The target is an NlpC/P60 domain-containing protein with this sequence: MKFLNLAVIFAAGALTMPTAPEMITPEVEARELEKRTGSGIVAAAEKEKGIPYVYGGGGCKGPSKGGFDCSGLTQFAVCKAQGKTIPRTAQTQYHSTMGKRYPRSQAKEGDLLFWATNGDCTSKVVHTGIYIKPGLMINAAHTGTPVREESIWTSSGGEEICPDVVRFW

The starting design is an 81-residue minibinder: QSVSEAQYRRAERLARRKRREYQRRFDELRRRGASEEELAELGDEYFDAILDALAEAGAAGMPRRELHYFVLKFDYRELLQ

The two are predicted to dock like this:
Amino acid sequence: MKFLNLAVIFAAGALTMPTAPEMITPEVEARELEKRTGSGIVAAAEKEKGIPYVYGGGGCKGPSKGGFDCSGLTQFAVCKAQGKTIPRTAQTQYHSTMGKRYPRSQAKEGDLLFWATNGDCTSKVVHTGIYIKPGLMINAAHTGTPVREESIWTSSGGEEICPDVVRFW
Amino acid sequence: QSVSEAQYRRAERLARRKRREYQRRFDELRRRGASEEELAELGDEYFDAILDALAEAGAAGMPRRELHYFVLKFDYRELLQ
Repeated sequence: MKFLNLAVIFAAGALTMPTAPEMITPEVEARELEKRTGSGIVAAAEKEKGIPYVYGGGGCKGPSKGGFDCSGLTQFAVCKAQGKTIPRTAQTQYHSTMGKRYPRSQAKEGDLLFWATNGDCTSKVVHTGIYIKPGLMINAAHTGTPVREESIWTSSGGEEICPDVVRFW
Repeated sequence: QSVSEAQYRRAERLARRKRREYQRRFDELRRRGASEEELAELGDEYFDAILDALAEAGAAGMPRRELHYFVLKFDYRELLQ
């Protein structure tokens, strides 16, 4: 028996030998430009709309344990778009030196928003979401609500929005 | 959903054991000059270990607010101080 079209296998890279370094293409150039904006972070999260909220769910590899929690979604989105593994919890993300902090009034698409118990953004950051545009975010909010876009709230259930966003792009 | 006092105390004991175990690993990474990303990757493993401790103790069903306080108590940033 002939191997399936040996010439095709050989021509199609059946040998998979090392080659010259990857060339810069228009597609590679576009990906590098997208990393200079936050649009890829939003795009990665948007593809996950409808995934259930699960406490402790999510990370760089996608949903886990059946879904995402708030900071599992943000870790996924940043990992997918930027190739960075940011810290796992909202508290550690807010204080991470892998990102740059900006006043929330200067938020841009793909920045991360944060909320803290009683406004203690030093030690009690408990929620995060991804800024899309004024008034709108995408987040994994709580059990019973899938990943979705929703209005940016400033205060809910003793959780107060923090004064800064964190930019990981 | 509520969790008994005994389940909560068991969760704390299991989480403290994980914290001691991971403290040594964080200390070693820091001594070697590990990047913040490397520390975050170990932090992912540690976070899952804390959630496993909650589940093992039968305490994973506690109210959301109490889950947050528990996770904040055992946040890996506390191991970097």

The binder meets the target mainly through its second and third helices. Helix 2 lies along the target's T85, P87, R88 and T89 loop and reaches Y55 and G56 in another loop. Helix 3 also gathers around the target's Y55 and extends to K124 and V126, while helix 4 rests against the target's P87 and T92.

All the structures and binding outcomes here come from computation, and none has been measured. Each new design is made from, and compared with, the best one so far, called the parent.

What happens with L to D at position 51, where the binder's helix 2 leucine rests against the target's Y55 and G56?

Result: The design is predicted to bind far more weakly, and the parent stays. It cannot be placed on the target with confidence, so its contacts are unknown. A likely explanation is that a short, charged aspartate is costly to bury against an aromatic ring and cannot replace the leucine's nonpolar surface.

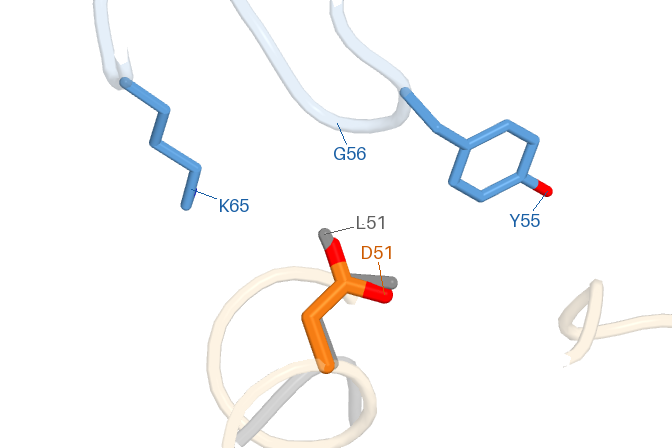
L to D at position 51, overlaid on the parent's pose, with the old side chain in gray, the new one in orange and the target's Y55, G56 and K65 in blue. These views use one predicted model apiece and draw its polar contacts as dashes; the text counts only contacts that most of the models share.

What about L to M at position 51, together with K to Q at position 73? The leucine touches the target's Y55 and G56, while the lysine in helix 3 has no lasting contact with the target.

Result: This pair is predicted to bind more tightly and becomes the parent. M51 keeps both of the leucine's partners, Q73 makes no steady contact, and the binder's D48 loses its salt bridge to the target's K65. Flexible, nonpolar methionine may fit this surface better, but neither mutation is tested alone, so the credit belongs to the pair.

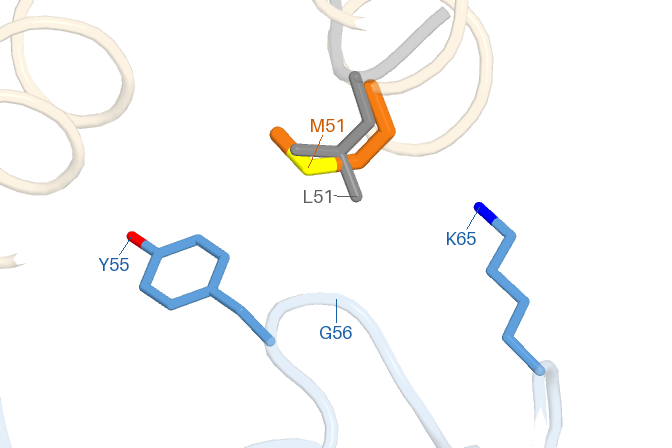
L to M at position 51, beside the target's Y55, G56 and K65.

How does D to S at position 44 fare? This helix 2 aspartate forms a hydrogen bond with the target's Q75.

Result: The mutation is predicted to be advantageous and is carried forward. S44 still bonds to Q75. Since glutamine is neutral, its partner needs no charge, and serine may supply the bond at a lower cost of shedding water.

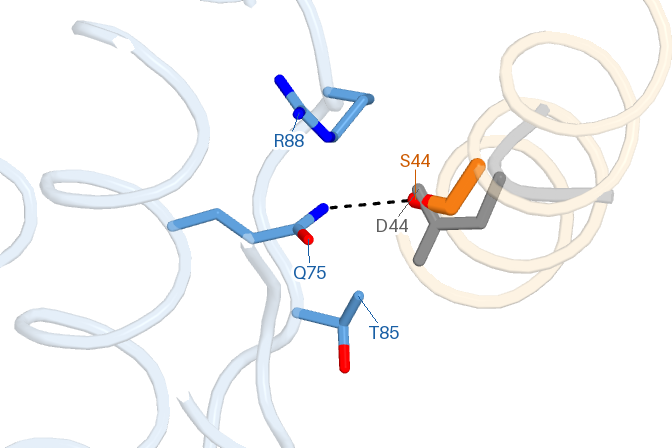
D to S at position 44, with the target's Q75, T85 and R88.

What does E to H at position 37 do? The glutamate, in helix 2, lies against the target's K84, T85 and M98 and hydrogen bonds to the backbone of T85.

Result: Binding is predicted to be weaker, so E37 stays. Histidine keeps the backbone bond and adds one to the T85 side chain, but loses M98, and the binder's A40 shifts from the target's P87 to T85. The extra bond apparently fails to make up for the altered packing. A negative charge may also be the better neighbor for K84.

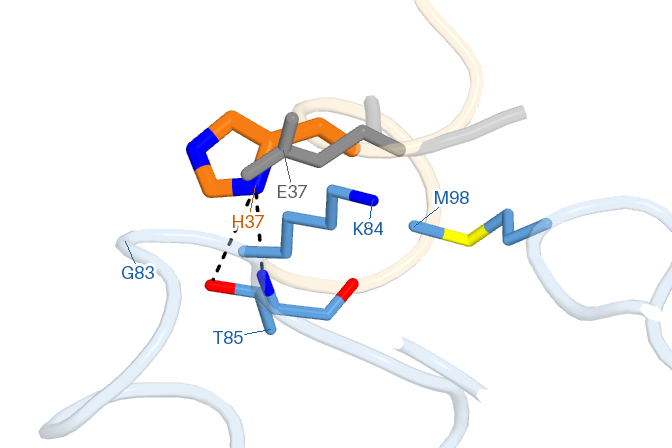
E to H at position 37, near the target's K84, T85 and M98.

What if F to E at position 47 comes with R to H at position 64? In helix 2, F47 sits against the target's G56, R88 and T89, and in helix 3, R64 forms a salt bridge with the target's E159.

Result: The combination is predicted to be severely damaging and is dropped. E47 hydrogen bonds to the target's T92 and the backbone of R88 and T89, but leaves G56, as does the binder's M51. H64 trades the salt bridge for contact with the target's Y53 and H142. Elsewhere, the binder's D48 gains a salt bridge to R88, and its H68 comes away from the target's Y55. Lost packing around Y55 and G56 may outweigh the new polar bonds, though this design cannot divide the blame between the mutations.

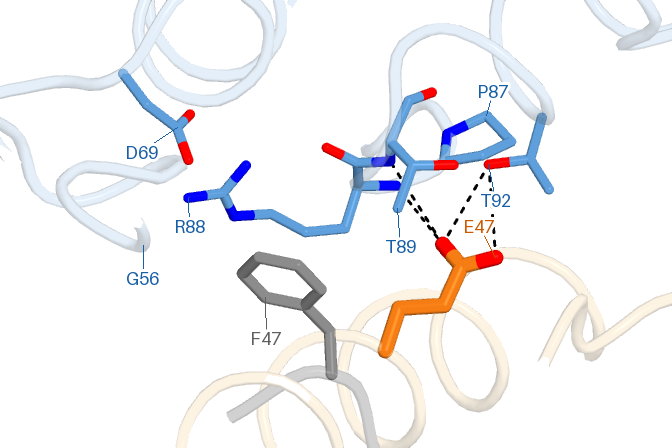
F to E at position 47, among the target's G56, R88, T89 and T92.

How does helix 3 respond to R to N at position 64 plus L to W at position 67? The arginine pairs with the target's E159, and the leucine leans on the target's Y55.

Result: Predicted binding is essentially unchanged, and the parent is kept. W67 covers both Y55 and G56, and the backbones of the binder's N64 and M62 hydrogen bond to Y55. However, the binder's M51, H68 and V71 all lose their packing against that tyrosine. The bulky tryptophan may simply take over a surface its neighbors already covered.

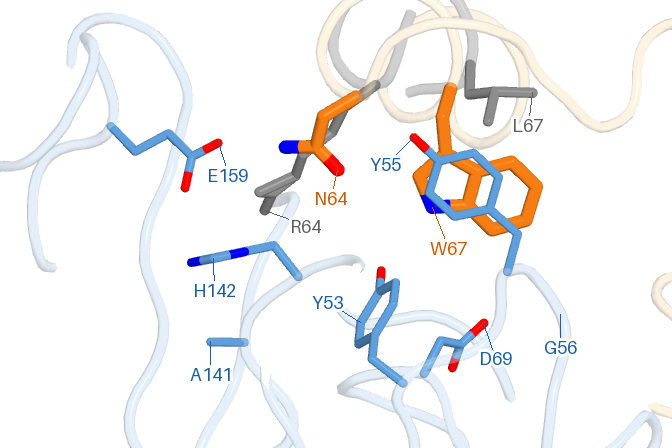
R to N at position 64 and L to W at position 67, with the target's Y53, Y55, G56 and E159.

What comes of reversing a charge, with R to E at position 64? The parent's arginine still has its salt bridge to the target's E159.

Result: The design is predicted to bind more tightly, making it the new parent. The salt bridge is gone, and E64 lies against the target's Y53 and Y55. Exposed salt bridges often contribute little because water competes for both charges, so contact with the two tyrosines is plausibly worth more.

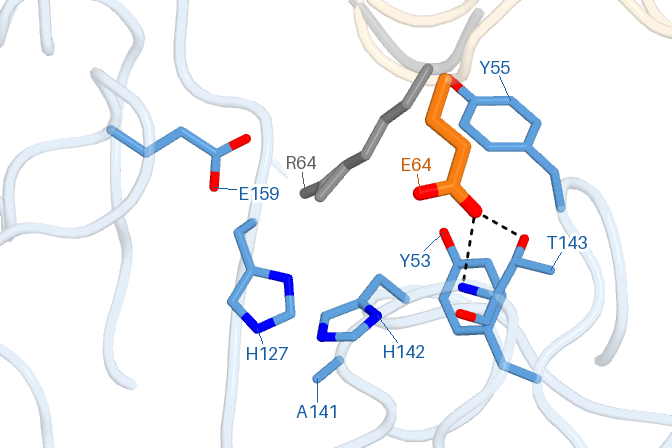
R to E at position 64, shown with the target's Y53, Y55, H142 and E159.

What does F to E at position 47 do on its own? The phenylalanine in this parent still contacts the target's G56, R88 and T89.

Result: The mutation is predicted to be damaging, and F47 remains. Glutamate again bonds to the target's T92 and the backbone of R88 and T89, and again both it and the binder's M51 lose G56. This suggests that the ring's packing matters more than those bonds. The setback is smaller than with the earlier pair, but the parents differ, so the gap cannot be assigned cleanly to H64.

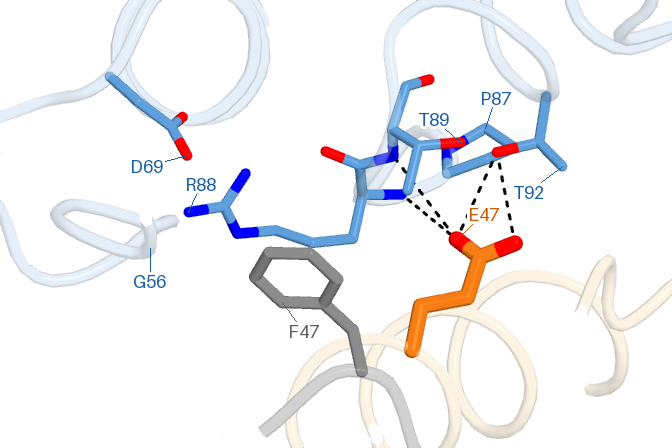
F to E at position 47, with the target's G56, P87, R88, T89 and T92.

What is the effect of D to H at position 75? This aspartate, in the loop between binder helices 3 and 4, only grazes the target's Q91 and T92.

Result: Much weaker binding is predicted, and the design is set aside. H75 reaches the target's T89, but the binder's L72 loses Q91 and K124, and its R77 loses H95. New hydrogen bonds from the binder's E36 to the target's S96 and T97 do not compensate. The larger ring may displace its neighbors, or the aspartate may help shape the loop.

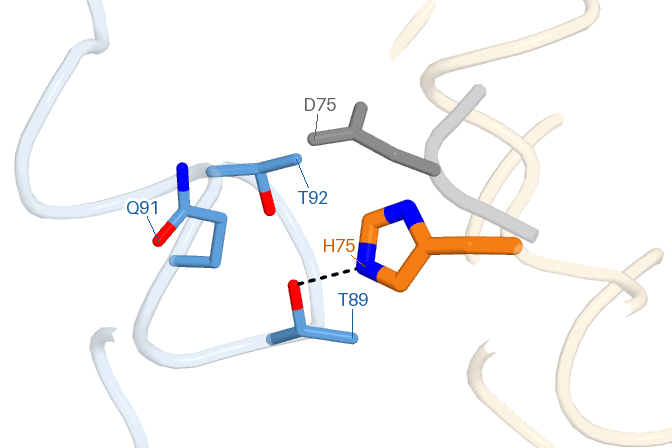
D to H at position 75, next to the target's T89, Q91 and T92.

How about R to P at position 65, where the helix 3 arginine hydrogen bonds to the backbone of the target's G157?

Result: Proline is predicted to be tolerated, with no clear gain, so the parent stands. P65 has no steady contact with the target, and the binder's R77 loses the target's H95. Both lost interactions seem dispensable here. Proline often disrupts helices, but may be accommodated because it falls near the start of this one.

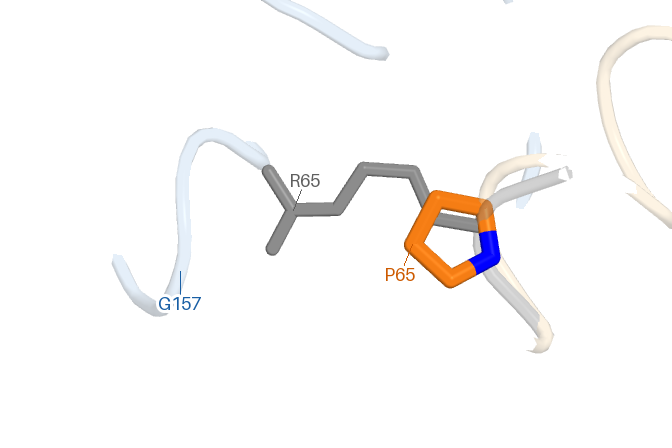
R to P at position 65, with the target's G157.

What changes with F to Y at position 47, which adds a hydroxyl to the ring lying against the target's G56, R88 and T89?

Result: The design is predicted to bind about as tightly as the parent and is not adopted. Y47 retains all those contacts and adds a hydrogen bond to the target's D69. That bond may only repay the cost of taking the hydroxyl out of water. Alongside the glutamate designs, this points to the aromatic ring as the useful feature.

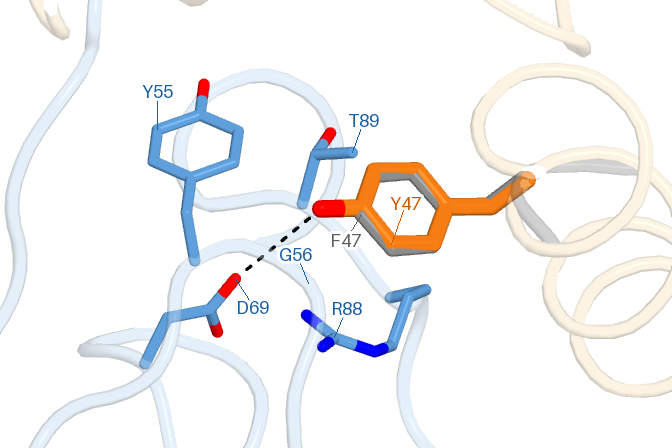
F to Y at position 47, among the target's G56, D69, R88 and T89.

Where does E to K at position 64 lead? The parent's glutamate rests against the target's Y53 and Y55.

Result: With lysine, the binder is predicted to bind more weakly, so E64 is retained. K64 keeps Y55 and bonds to the backbone of the target's A141, but loses Y53. Both arginine and lysine trail glutamate, which suggests that long, positive side chains settle less well against this tyrosine pair.

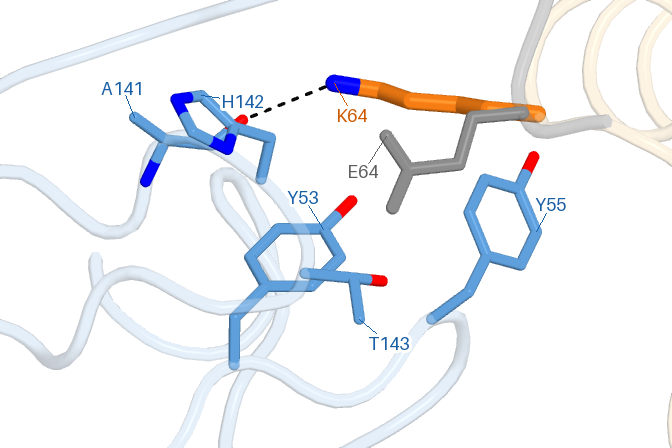
E to K at position 64, near the target's Y53, Y55 and A141.

What follows from L to F at position 67 combined with L to S at position 72? Both are in helix 3, where L67 touches the target's Y55 and L72 touches its Q91, K124 and V126.

Result: Together they are predicted to be damaging, and both leucines stay. S72 has no lasting contact with the target. F67 still meets Y55, but the binder's M51 and H68 lose their hold on it. The binder's E64 gains a backbone hydrogen bond to Y55, yet sits close to the target's E159, a like charge. Lost packing at 72, crowding at 67 or both could be responsible.

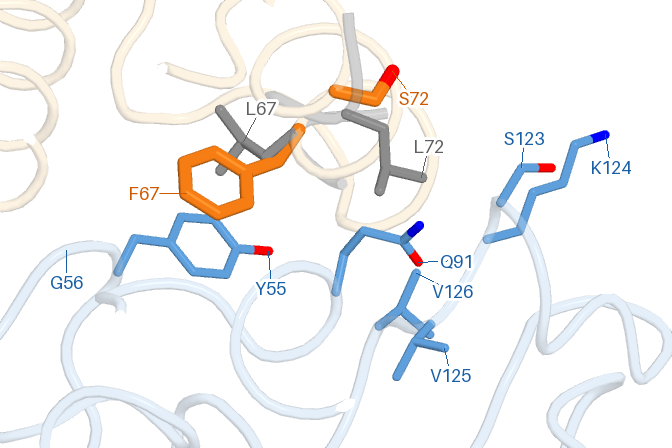
L to F at position 67 and L to S at position 72, with the target's Y55, Q91, K124 and V126.

How does the binder take E to R at position 41, where the helix 2 glutamate touches the target's T85?

Result: The swap is predicted to be neutral, leaving the parent in place. R41 touches T85 too. This contact probably relies on the carbon stem that both side chains share, with little regard for the charge at the tip.

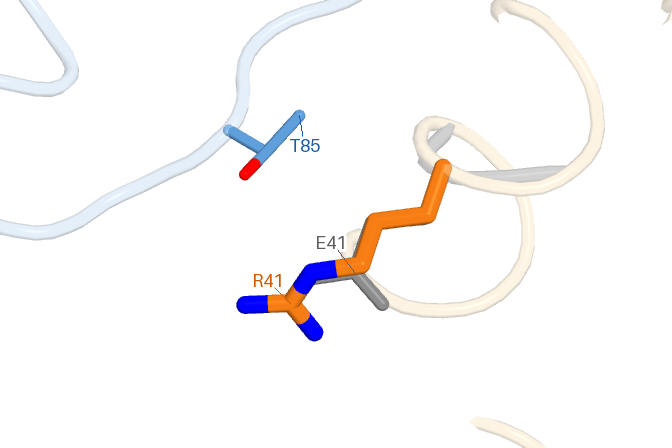
E to R at position 41, beside the target's T85.

What happens with A to L at position 40? The alanine in helix 2 sits against the target's P87.

Result: The design is predicted to bind far more weakly, and alanine is kept. L40 touches both P87 and the target's M98, and the binder's Y76 gains a bond to the backbone of the target's R88. Meanwhile, the binder's E37 loses M98 and its bond to the T85 backbone, and its E41 loses T85. Leucine probably acts as a wedge where alanine lets the helix lie close.

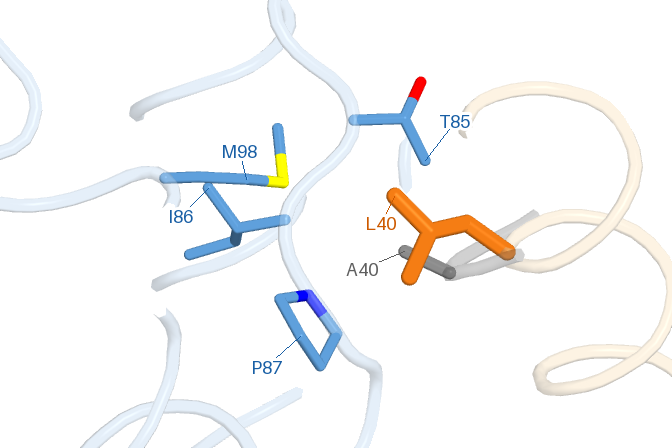
A to L at position 40, with the target's T85, I86, P87 and M98.

The best design overall carries D to S at position 44, L to M at position 51, R to E at position 64 and K to Q at position 73. It is predicted to bind far more tightly than the starting design, and its interface is modelled with confidence.

Its sequence is: QSVSEAQYRRAERLARRKRREYQRRFDELRRRGASEEELAELGSEYFDAIMDALAEAGAAGMPERELHYFVLQFDYRELLQ

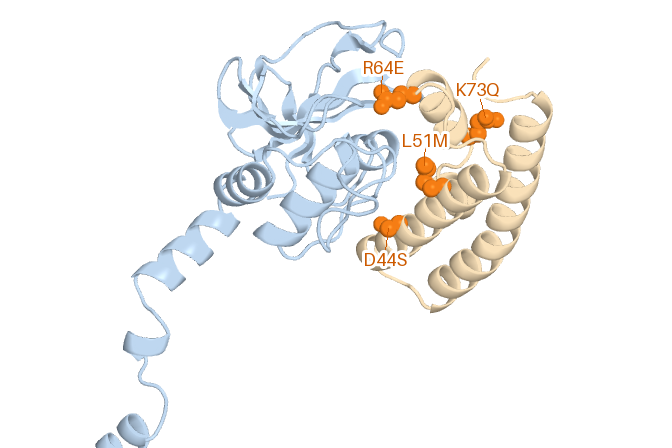
The whole final complex, with the target in pale blue, the binder in pale orange and the side chains that differ from the start as orange spheres.

For this target, the predictions favor a binder that packs closely around the target's Y55 and G56 and along its loop from T85 to T89. On the binder, that means an aromatic ring at 47, either F or Y, and a nonpolar side chain at 51, with methionine in the best design. L67 and H68 complete the cover of Y55, while L72 reaches the target's Q91, K124 and V126. Small side chains are preferred at 40 and 44: alanine against the target's P87, and serine bonding to its Q75. Glutamate is the best of the residues tried at 37 and 64, whereas 41 and 65 each accept a very different side chain.

The predictions argue against an acidic residue at 47 or 51, extra bulk at 40, histidine at 37 or 75, and a long positive side chain at 64. Larger rings at 67 and serine at 72, tried only in pairs of mutations, bring no predicted benefit. Across these designs, a new hydrogen bond or salt bridge is not predicted to help when it comes at the cost of existing packing.